The target is a DUF4258 domain-containing protein from a Methanophagales archaeon.

Target sequence: MLTETIVDRFNREIRFTRERWDYIVSKRPIMSEYKNQFIDTIKEPELIKTSVYDPEVVLYYKHFKNILGGKYMVTVIKMNTDRFVLTGYISDRIKEGDVIWRKD

Starting antibody Fv, numbered sequentially along each chain: VH: QVQLVQSGAEVKKPGSSVKVSCKASGYSFTGSIMNWVRQAPGQGLEWMGRIKPADGSTDYNGKFKGRVTITADKSTSTAYMELSSLRSEDTAVYYCARDRQAIEAIAYWGQGTLVTVSS VL: DIVMTQTPLSLPVTPGEPASISCRSSKSLLKSRDMTALYWYLQKPGQSPQLLIYQVSNRLSGVPDRFSGSGSGTDFTLKISRVEAEDVGVYYCAQGLELPWTFGGGTKVEIK

Backbone model:
């Protein structure tokens, strides 16, 4: 299978495989409708925060009016030297964690 | 959470070598990059080199002309910096310092190891 | 190697007053569209350096909002809006665009 790499706003390559997307969709079927928004959130996030449980895990946030009347897309990434997507979901809320980047 | 604990102070004669250790804990040793930075007494900061423990790859400051060797032991989560052919101007505090990949910056610093080179 | 030049070398300040530190690089530190590889560190007396500000203007968690960074290209500034006693130490700018990392010569901020 082809391995996808998404280049984020900071020119960092994030590994994101078809198998990982299928897993995300299997856990949260609604995500299948919003793959473009998921990818866009990696490319053009509005807010990046650390996980309170693992500072090498970061959450990319972007708000979309066309997701259930206005929700955040949340992409969860492991930020090792080998950067990769862990999971993703849609949320009303921004979790606690340290802000490491915010769009002005 | 992230802790970098370095070996103790050393007194060395010119022409000898020193090997400083840096034991990492709190996060993935192999998921990060370890840097070495020194500071001569009353002076600024000087980057010496770095290692990526996952594959052992290194980058060195050419100023040291091959006198620096940086290694890592994945089984003990410990990085090492060896400086050979010591001179009095190598007297400094030597820091290990870990990158934080999300911000692409040297972010977590060890306590420093004073190496004194005197005849 | 990229040369980093800081001014002033010494900055005595009265508590509660503002402070400003200038950093200039020998070439542009722009790495990508919204990423400039300029960092600010503080070394308090007897301590290791600590990161304050990354990528020009982003405060690390726990850094008070009285610290602000600005600039672009080759010219950068760290400002402290109201200096407190705990802010004393040596401030360093650093570039992470190219290896070797290089640091400014430092600015010693002290109370007086």
């Amino acid at each position: 299978m082809l391995t996808e790499t998404i280049v984020d706003r900071f020119n960092r390559e994030i590994r994101f495989t078809r198998e990982r997307w299928d897993y995300i969709v299997s856990k949260r079927p609604i995500m299948s409708e919003y793959k473009n928004q998921f990818i866009d959130t990696i490319k053009e996030p509005e807010l990046i925060k650390t996980s309170v449980y693992d500072p090498e895990v970061v959450l990319y946030y972007k708000h979309f009016k066309n997701i259930l009347g206005g929700k955040y897309m949340v992409t969860v990434i492991k930020m090792n030297t080998d950067r990769f997507v862990l999971t993703g979901y849609i949320s009303d809320r921004i979790k606690e964690g340290d802000v490491i980047w915010r769009k002005d | 959470q992230v802790q970098l604990v370095q070996s103790g102070a050393e007194v060395k004669k010119p022409g000898s070598s020193v090997k400083v250790s840096c034991k990492a804990s709190g996060y993935s040793f192999t998921g990060s990059i370890m840097n070495w930075v020194r500071q001569a007494p009353g002076q600024g900061l000087e980057w010496m080199g770095r290692i990526k423990p996952a594959d052992g790859s290194t980058d060195y400051n050419g100023k040291f002309k091959g006198r620096v060797t940086i290694t890592a032991d994945k089984s003990t989560s410990t990085a090492y910096m060896e400086l050979s052919s010591l001179r009095s101007e190598d007297t400094a505090v030597y820091y290990c310092a870990r990158d934080r990949q999300a911000i692409e910056a040297i972010a977590y610093w060890g306590q420093g190891t004073l190496v004194t080179v005197s005849s | 190697d990229i040369v980093m030049t800081q001014t002033p070398l010494s900055l005595p300040v009265t508590p509660g007053e503002p402070a400003s530190i200038s950093c200039r690089s020998s070439k542009s530190l722009l790495k990508s569209r919204d990423m400039t590889a300029l960092y600010w560190y503080l070394q308090k007396p007897g301590q290791s350096p600590q990161l304050l500000i990354y990528q020009v203007s982003n405060r690390l968690s726990g850094v008070p909002d009285r610290f602000s960074g600005s600039g672009s290209g080759t010219d950068f500034t760290l400002k402290i809006s109201r200096v407190e006693a705990e802010d004393v130490g040596v401030y360093y700018c650093a570039q992470g665009l190219e290896l070797p990392w290089t640091f400014g010569g430092g600015t010693k901020v002290e109370i007086k």

All structures and outcomes here are computed predictions, not laboratory measurements.

## Trial 1

Heavy Q101F and E104W put aromatic rings into CDR-H3, and predicted binding is much weaker. In the starting design, which remains the template, heavy Q101 lies against target M79, N80 and T81, while heavy E104 forms a salt bridge with target R83. The variant cannot be placed reliably, so lost charge pairing and added bulk are only possible causes.

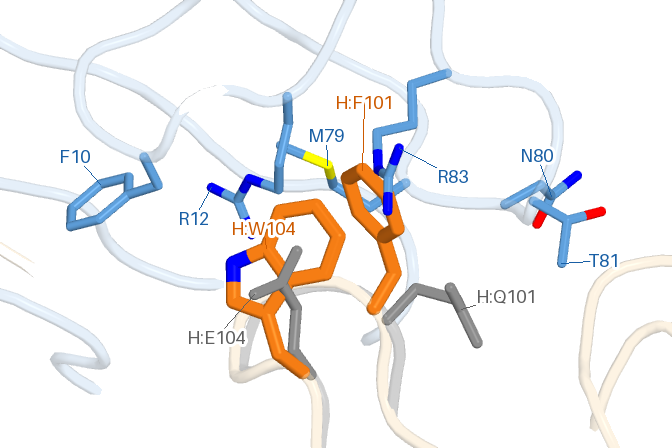
Heavy Q101F and E104W are overlaid on the earlier pose near target M79, N80, T81 and R83, with old side chains gray, new ones orange and target residues blue. Each close-up shows one of several predicted models, with close polar atoms joined by dashes; the text counts only contacts that most of the models share.

## Trial 2

Heavy S28Q in CDR-H1 with light D34T in CDR-L1 is computed to be strongly unfavorable. Heavy S28 only grazes target E56, whereas light D34 forms a salt bridge with target R9. Neutral threonine cannot replace that charge, a plausible cost, but there is no dependable structure to confirm it.

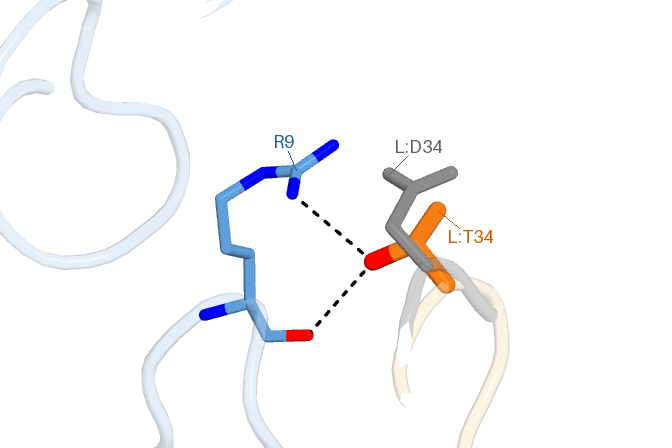
Light D34T is shown with target R9.

## Trial 3

With heavy D99L in CDR-H3 and light N58T in CDR-L2, predicted binding is stronger. Heavy 99, previously without a steady contact, now brushes target E56, and light 58 brushes target V99 as well as I100.

Larger changes occur elsewhere. Heavy R100 gains packing and a hydrogen bond to the backbone of target P55, and the heavy Q101 backbone bonds to target E56. Contacts of heavy Y27, Q101 and A102 with target P55, T81 and R12, respectively, disappear. Removing an acid near target E56 may let the loop resettle, though neither substitution is tested alone. Both enter the template.

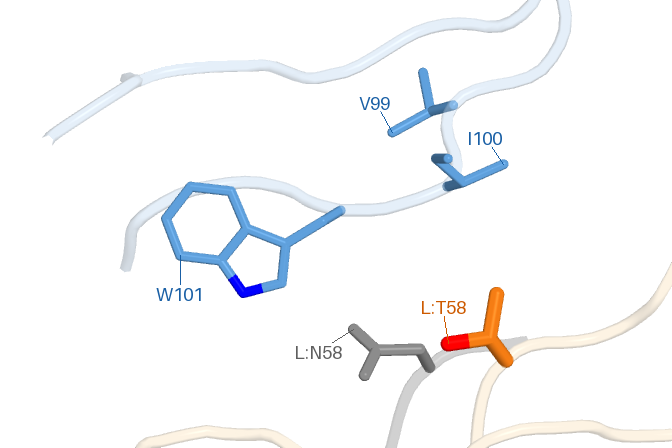
Light N58T appears beside target V99, I100 and W101.

## Trial 4

Heavy Q101L, paired with the reversion light T58N, weakens predicted binding. Leucine keeps the backbone bond to target E56, but its packing shifts from target E56 and M79 to M79, N80 and T81. Light 58 keeps its faint contacts. Nearby, light Y54 trades packing against target I100 for a bond to the V99 backbone, and light S61 loses its hydrogen bond to target D98. Either region could be responsible.

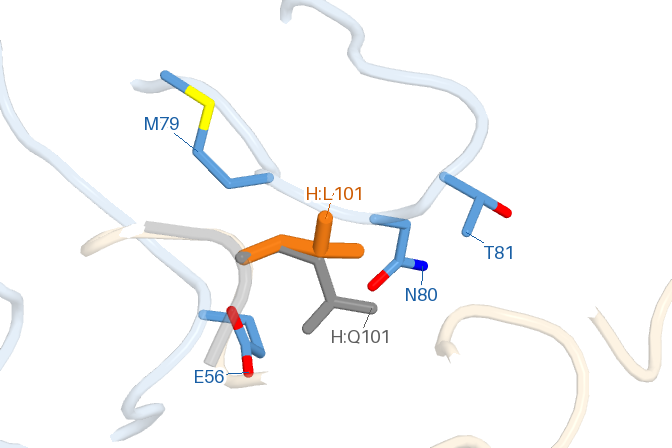
Heavy Q101L is drawn with target E56, M79, N80 and T81.

## Trial 5

The combination of heavy R98S in CDR-H3 and light D34R is computed to be unfavorable. The salt bridges from heavy 98 to target E56 and from light 34 to target R9 vanish. Serine finds no lasting partner, and arginine merely skims target F10. Heavy E104 also loses its bridge to target R83, suggesting that the disruption spreads.

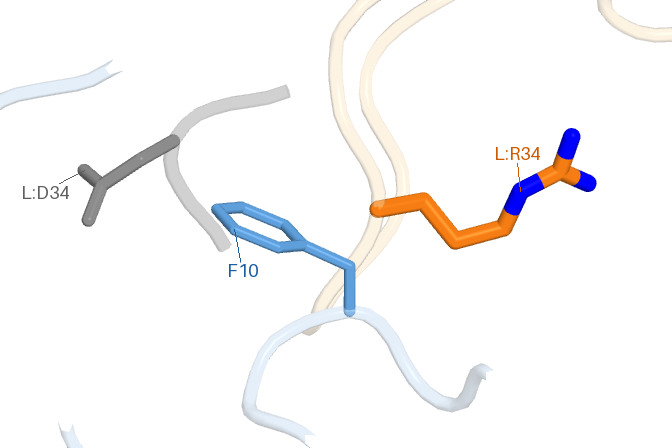
Light D34R appears near target F10, with the old binder overlaid on the new pose.

## Trial 6

Heavy R98N and light D34A make the same positions neutral, and predicted binding is weaker than the template's. The bridges to target E56, R9 and R83 are again lost. Since alanine introduces no positive charge, missing attraction explains this trial and the previous one more readily than added repulsion does.

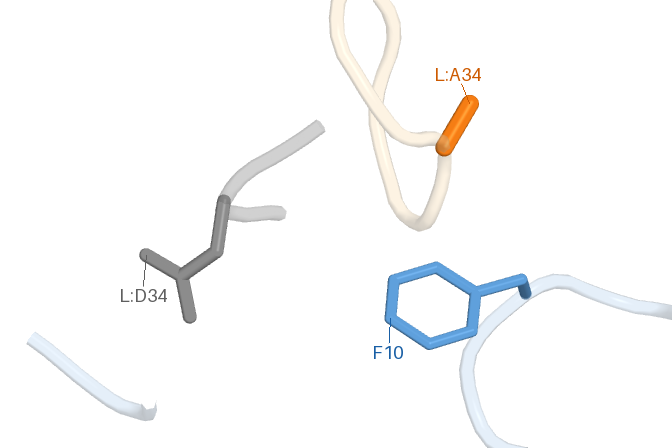
Light D34A is shown by target F10, with the old binder superimposed on the new pose.

## Trial 7

Heavy I103T and E104Y, neighbors in CDR-H3, sharply weaken predicted binding. In the template, heavy I103 rests against target I100, and heavy E104 pairs with target R83. Threonine offers less nonpolar surface and tyrosine lacks the charge, but the variant's placement is too uncertain to show what changes.

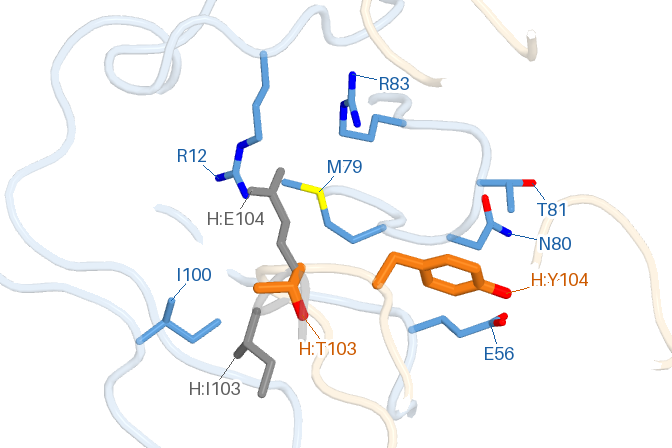
Heavy I103T and E104Y are drawn among target residues including R12, R83 and I100.

## Trial 8

Heavy Q101P with light R33K in CDR-L1 is computed to be unfavorable. Proline, which has no backbone NH to donate, loses the hydrogen bond to target E56 and lies against N80 instead of E56 and M79. The heavy A102 backbone switches from target E56 to R12. Meanwhile, light K33 loses arginine's salt bridge to target E44 yet stays near the like charge of target R9. Both substitutions may contribute.

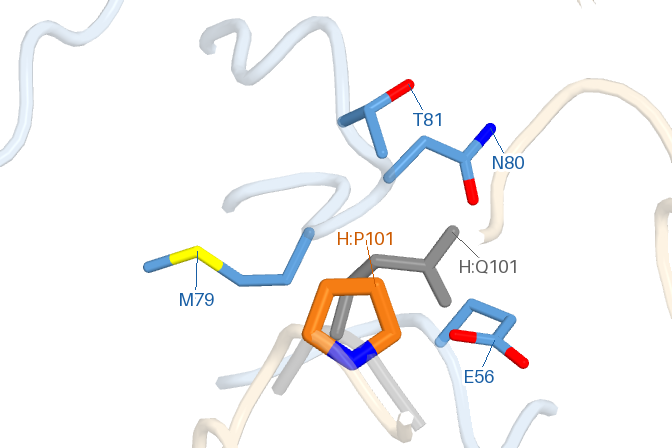
Heavy Q101P appears with target E56, M79, N80 and T81.

## Trial 9

When heavy G31Q in CDR-H1 accompanies heavy Q101Y, predicted binding is weaker. Heavy G31 makes a backbone-to-backbone hydrogen bond with target T81, which glutamine replaces with glancing contacts to target K78, N80 and T81. Heavy I33 also loses its packing there. Tyrosine keeps the backbone bond to target E56 but shifts toward N80 and T81, as leucine does. The pair may crowd this target loop.

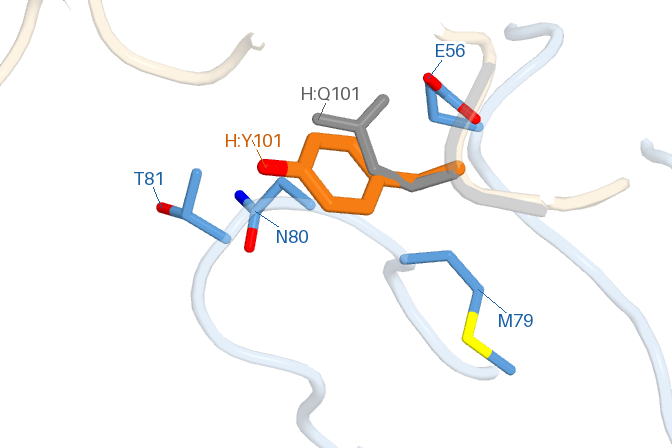
Heavy Q101Y is shown beside target E56, M79, N80 and T81.

## Trial 10

Heavy R98K alone is computed to be favorable. Lysine preserves the salt bridge to target E56, while heavy Q101 gains a hydrogen bond to the target M79 backbone and heavy A102 settles against target E56. A smaller cation may let the loop fit more closely while retaining the charge that serine and asparagine lack. The template now carries heavy K98.

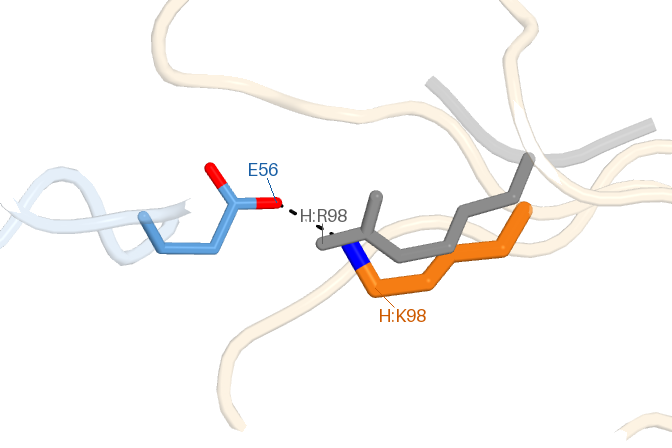
Heavy R98K is drawn with target E56.

## Trial 11

With heavy R100W and Q101E in CDR-H3, predicted binding is far weaker. Tryptophan keeps a bond to the target P55 backbone but moves its packing to T50. Target E56 loses its salt bridge with heavy K98 and its bonds to the heavy 101 and 102 backbones, which turn to target R12. Repulsion between the new glutamate and target E56 is a plausible cause, although tryptophan's bulk may also matter.

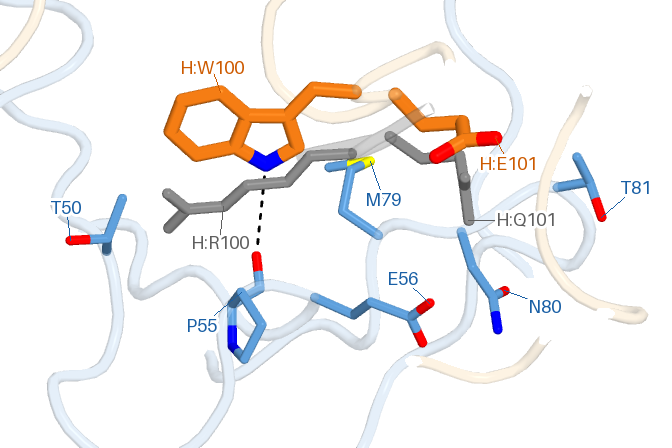
Heavy R100W and Q101E appear among target residues including T50, P55 and E56.

## Trial 12

The single substitution heavy I103F is computed to be strongly unfavorable. Phenylalanine retains contact with target I100 and reaches T50. However, heavy R100 and A102 lose their packing against target P55 and E56, and heavy Q101 loses its bond to target M79. The larger ring appears to gain its extra contact by unseating the rest of the loop.

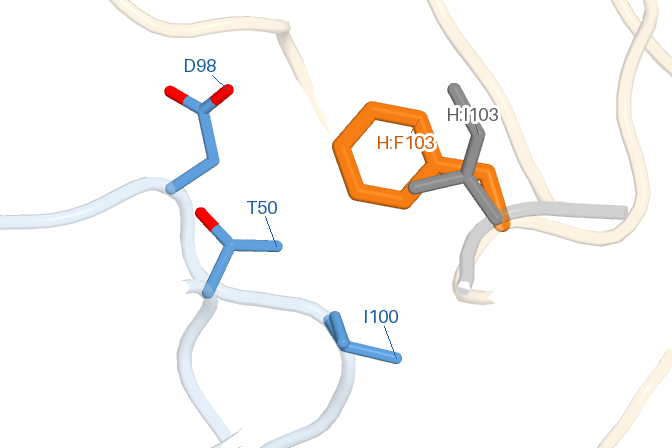
Heavy I103F is shown with target T50, D98 and I100.

## Trial 13

Heavy G31L on its own weakens predicted binding. Leucine keeps the backbone bond to target T81 and adds packing against N80, so the contacts do not explain the result. Together with the glutamine trial, it hints that glycine's small size or flexibility suits this position.

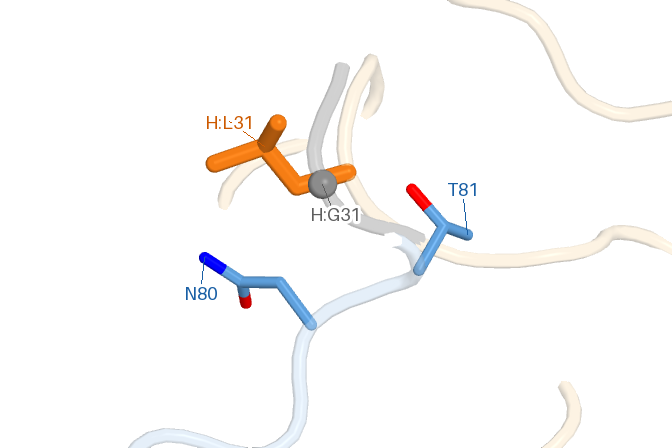
Heavy G31L appears beside target N80 and T81.

## Trial 14

Heavy S32Y in CDR-H1 and heavy Q101G together strengthen predicted binding. Where serine hardly reaches target T81, tyrosine lies against target E56 and N80. Glycine gives up glutamine's packing and its bond to target M79, but keeps the backbone bond to target E56, which needs no side chain. Glycine may make room for the ring, although their effects are not separated. Both are carried forward.

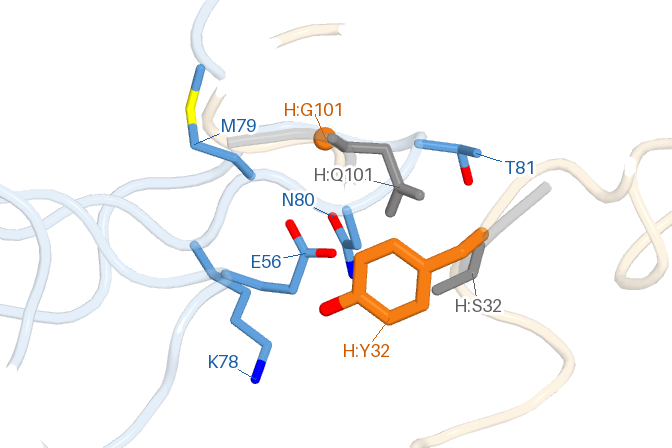
Heavy S32Y and Q101G are drawn with target E56 and K78 through T81.

## Trial 15

Heavy G101D plus light D34E is computed to be unfavorable. Aspartate keeps the backbone bond and adds packing against target M79 and N80, but brings negative charge close to target E56. Light E34 preserves the bridge to target R9 and adds a hydrogen bond to target W101, while light R33 loses its bridge to target E44. The electrostatic costs seem to outweigh the added contacts.

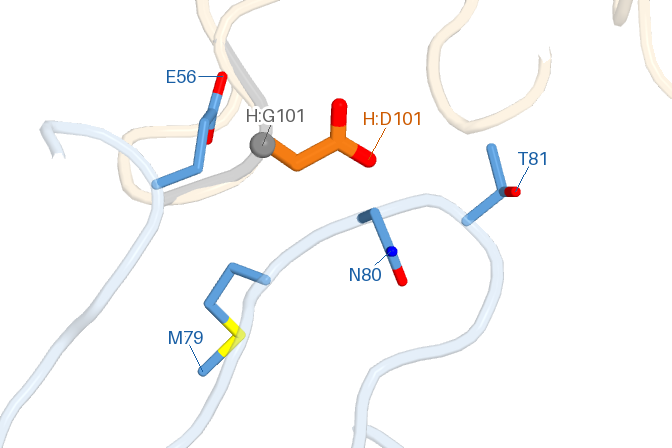
Heavy G101D is shown near target E56, M79, N80 and T81.

## Trial 16

With heavy L99M and the framework substitution light Y54F, predicted binding is stronger. Methionine, like leucine, only grazes target E56. Light Y54 skims target V99 and I100, whereas phenylalanine sits against I100. Removing the hydroxyl may suit this nonpolar patch, though methionine could contribute too. Both join the template.

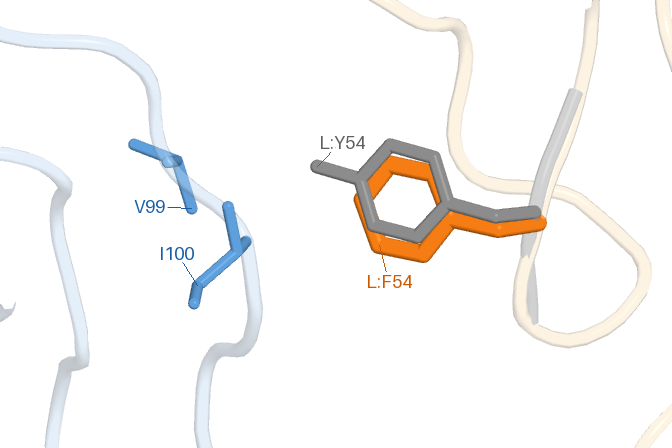
Light Y54F appears with target V99 and I100.

## What the predictions favor

The best design comes from trial 16, with far stronger predicted binding than the start. It carries heavy S32Y, R98K, D99M and Q101G, plus light Y54F and N58T.

Final sequence: VH: QVQLVQSGAEVKKPGSSVKVSCKASGYSFTGYIMNWVRQAPGQGLEWMGRIKPADGSTDYNGKFKGRVTITADKSTSTAYMELSSLRSEDTAVYYCAKMRGAIEAIAYWGQGTLVTVSS VL: DIVMTQTPLSLPVTPGEPASISCRSSKSLLKSRDMTALYWYLQKPGQSPQLLIFQVSTRLSGVPDRFSGSGSGTDFTLKISRVEAEDVGVYYCAQGLELPWTFGGGTKVEIK

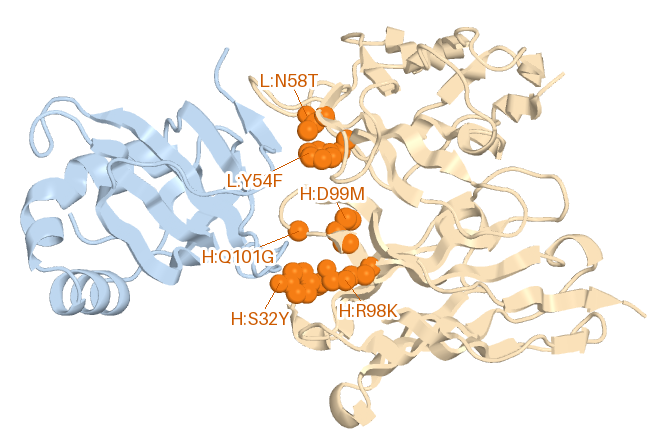
The final complex shows the target in pale blue, the binder in pale orange and the substituted side chains as orange spheres.

The predictions favor a binder that surrounds target E56, with lysine at heavy 98, backbone hydrogen bonds from heavy 101 and 102, and tyrosine at heavy 32 paired with glycine at 101. Heavy G31 and R100 hold the target backbone at T81 and P55.

Complementary charges extend the interface: heavy E104 meets target R12 and R83, light D34 meets target R9, and light R33 meets target E44. Target I100 suits nonpolar partners, namely isoleucine at heavy 103 and phenylalanine at light 54.

The clearest things to avoid, each tested alone, are a bulky residue at heavy 31 and phenylalanine at heavy 103. Paired substitutions also argue against removing the salt bridges or placing acids, proline or large hydrophobic groups at heavy 101. Overall, the predictions favor added packing where it leaves the charge pairs and the fit of CDR-H3 intact.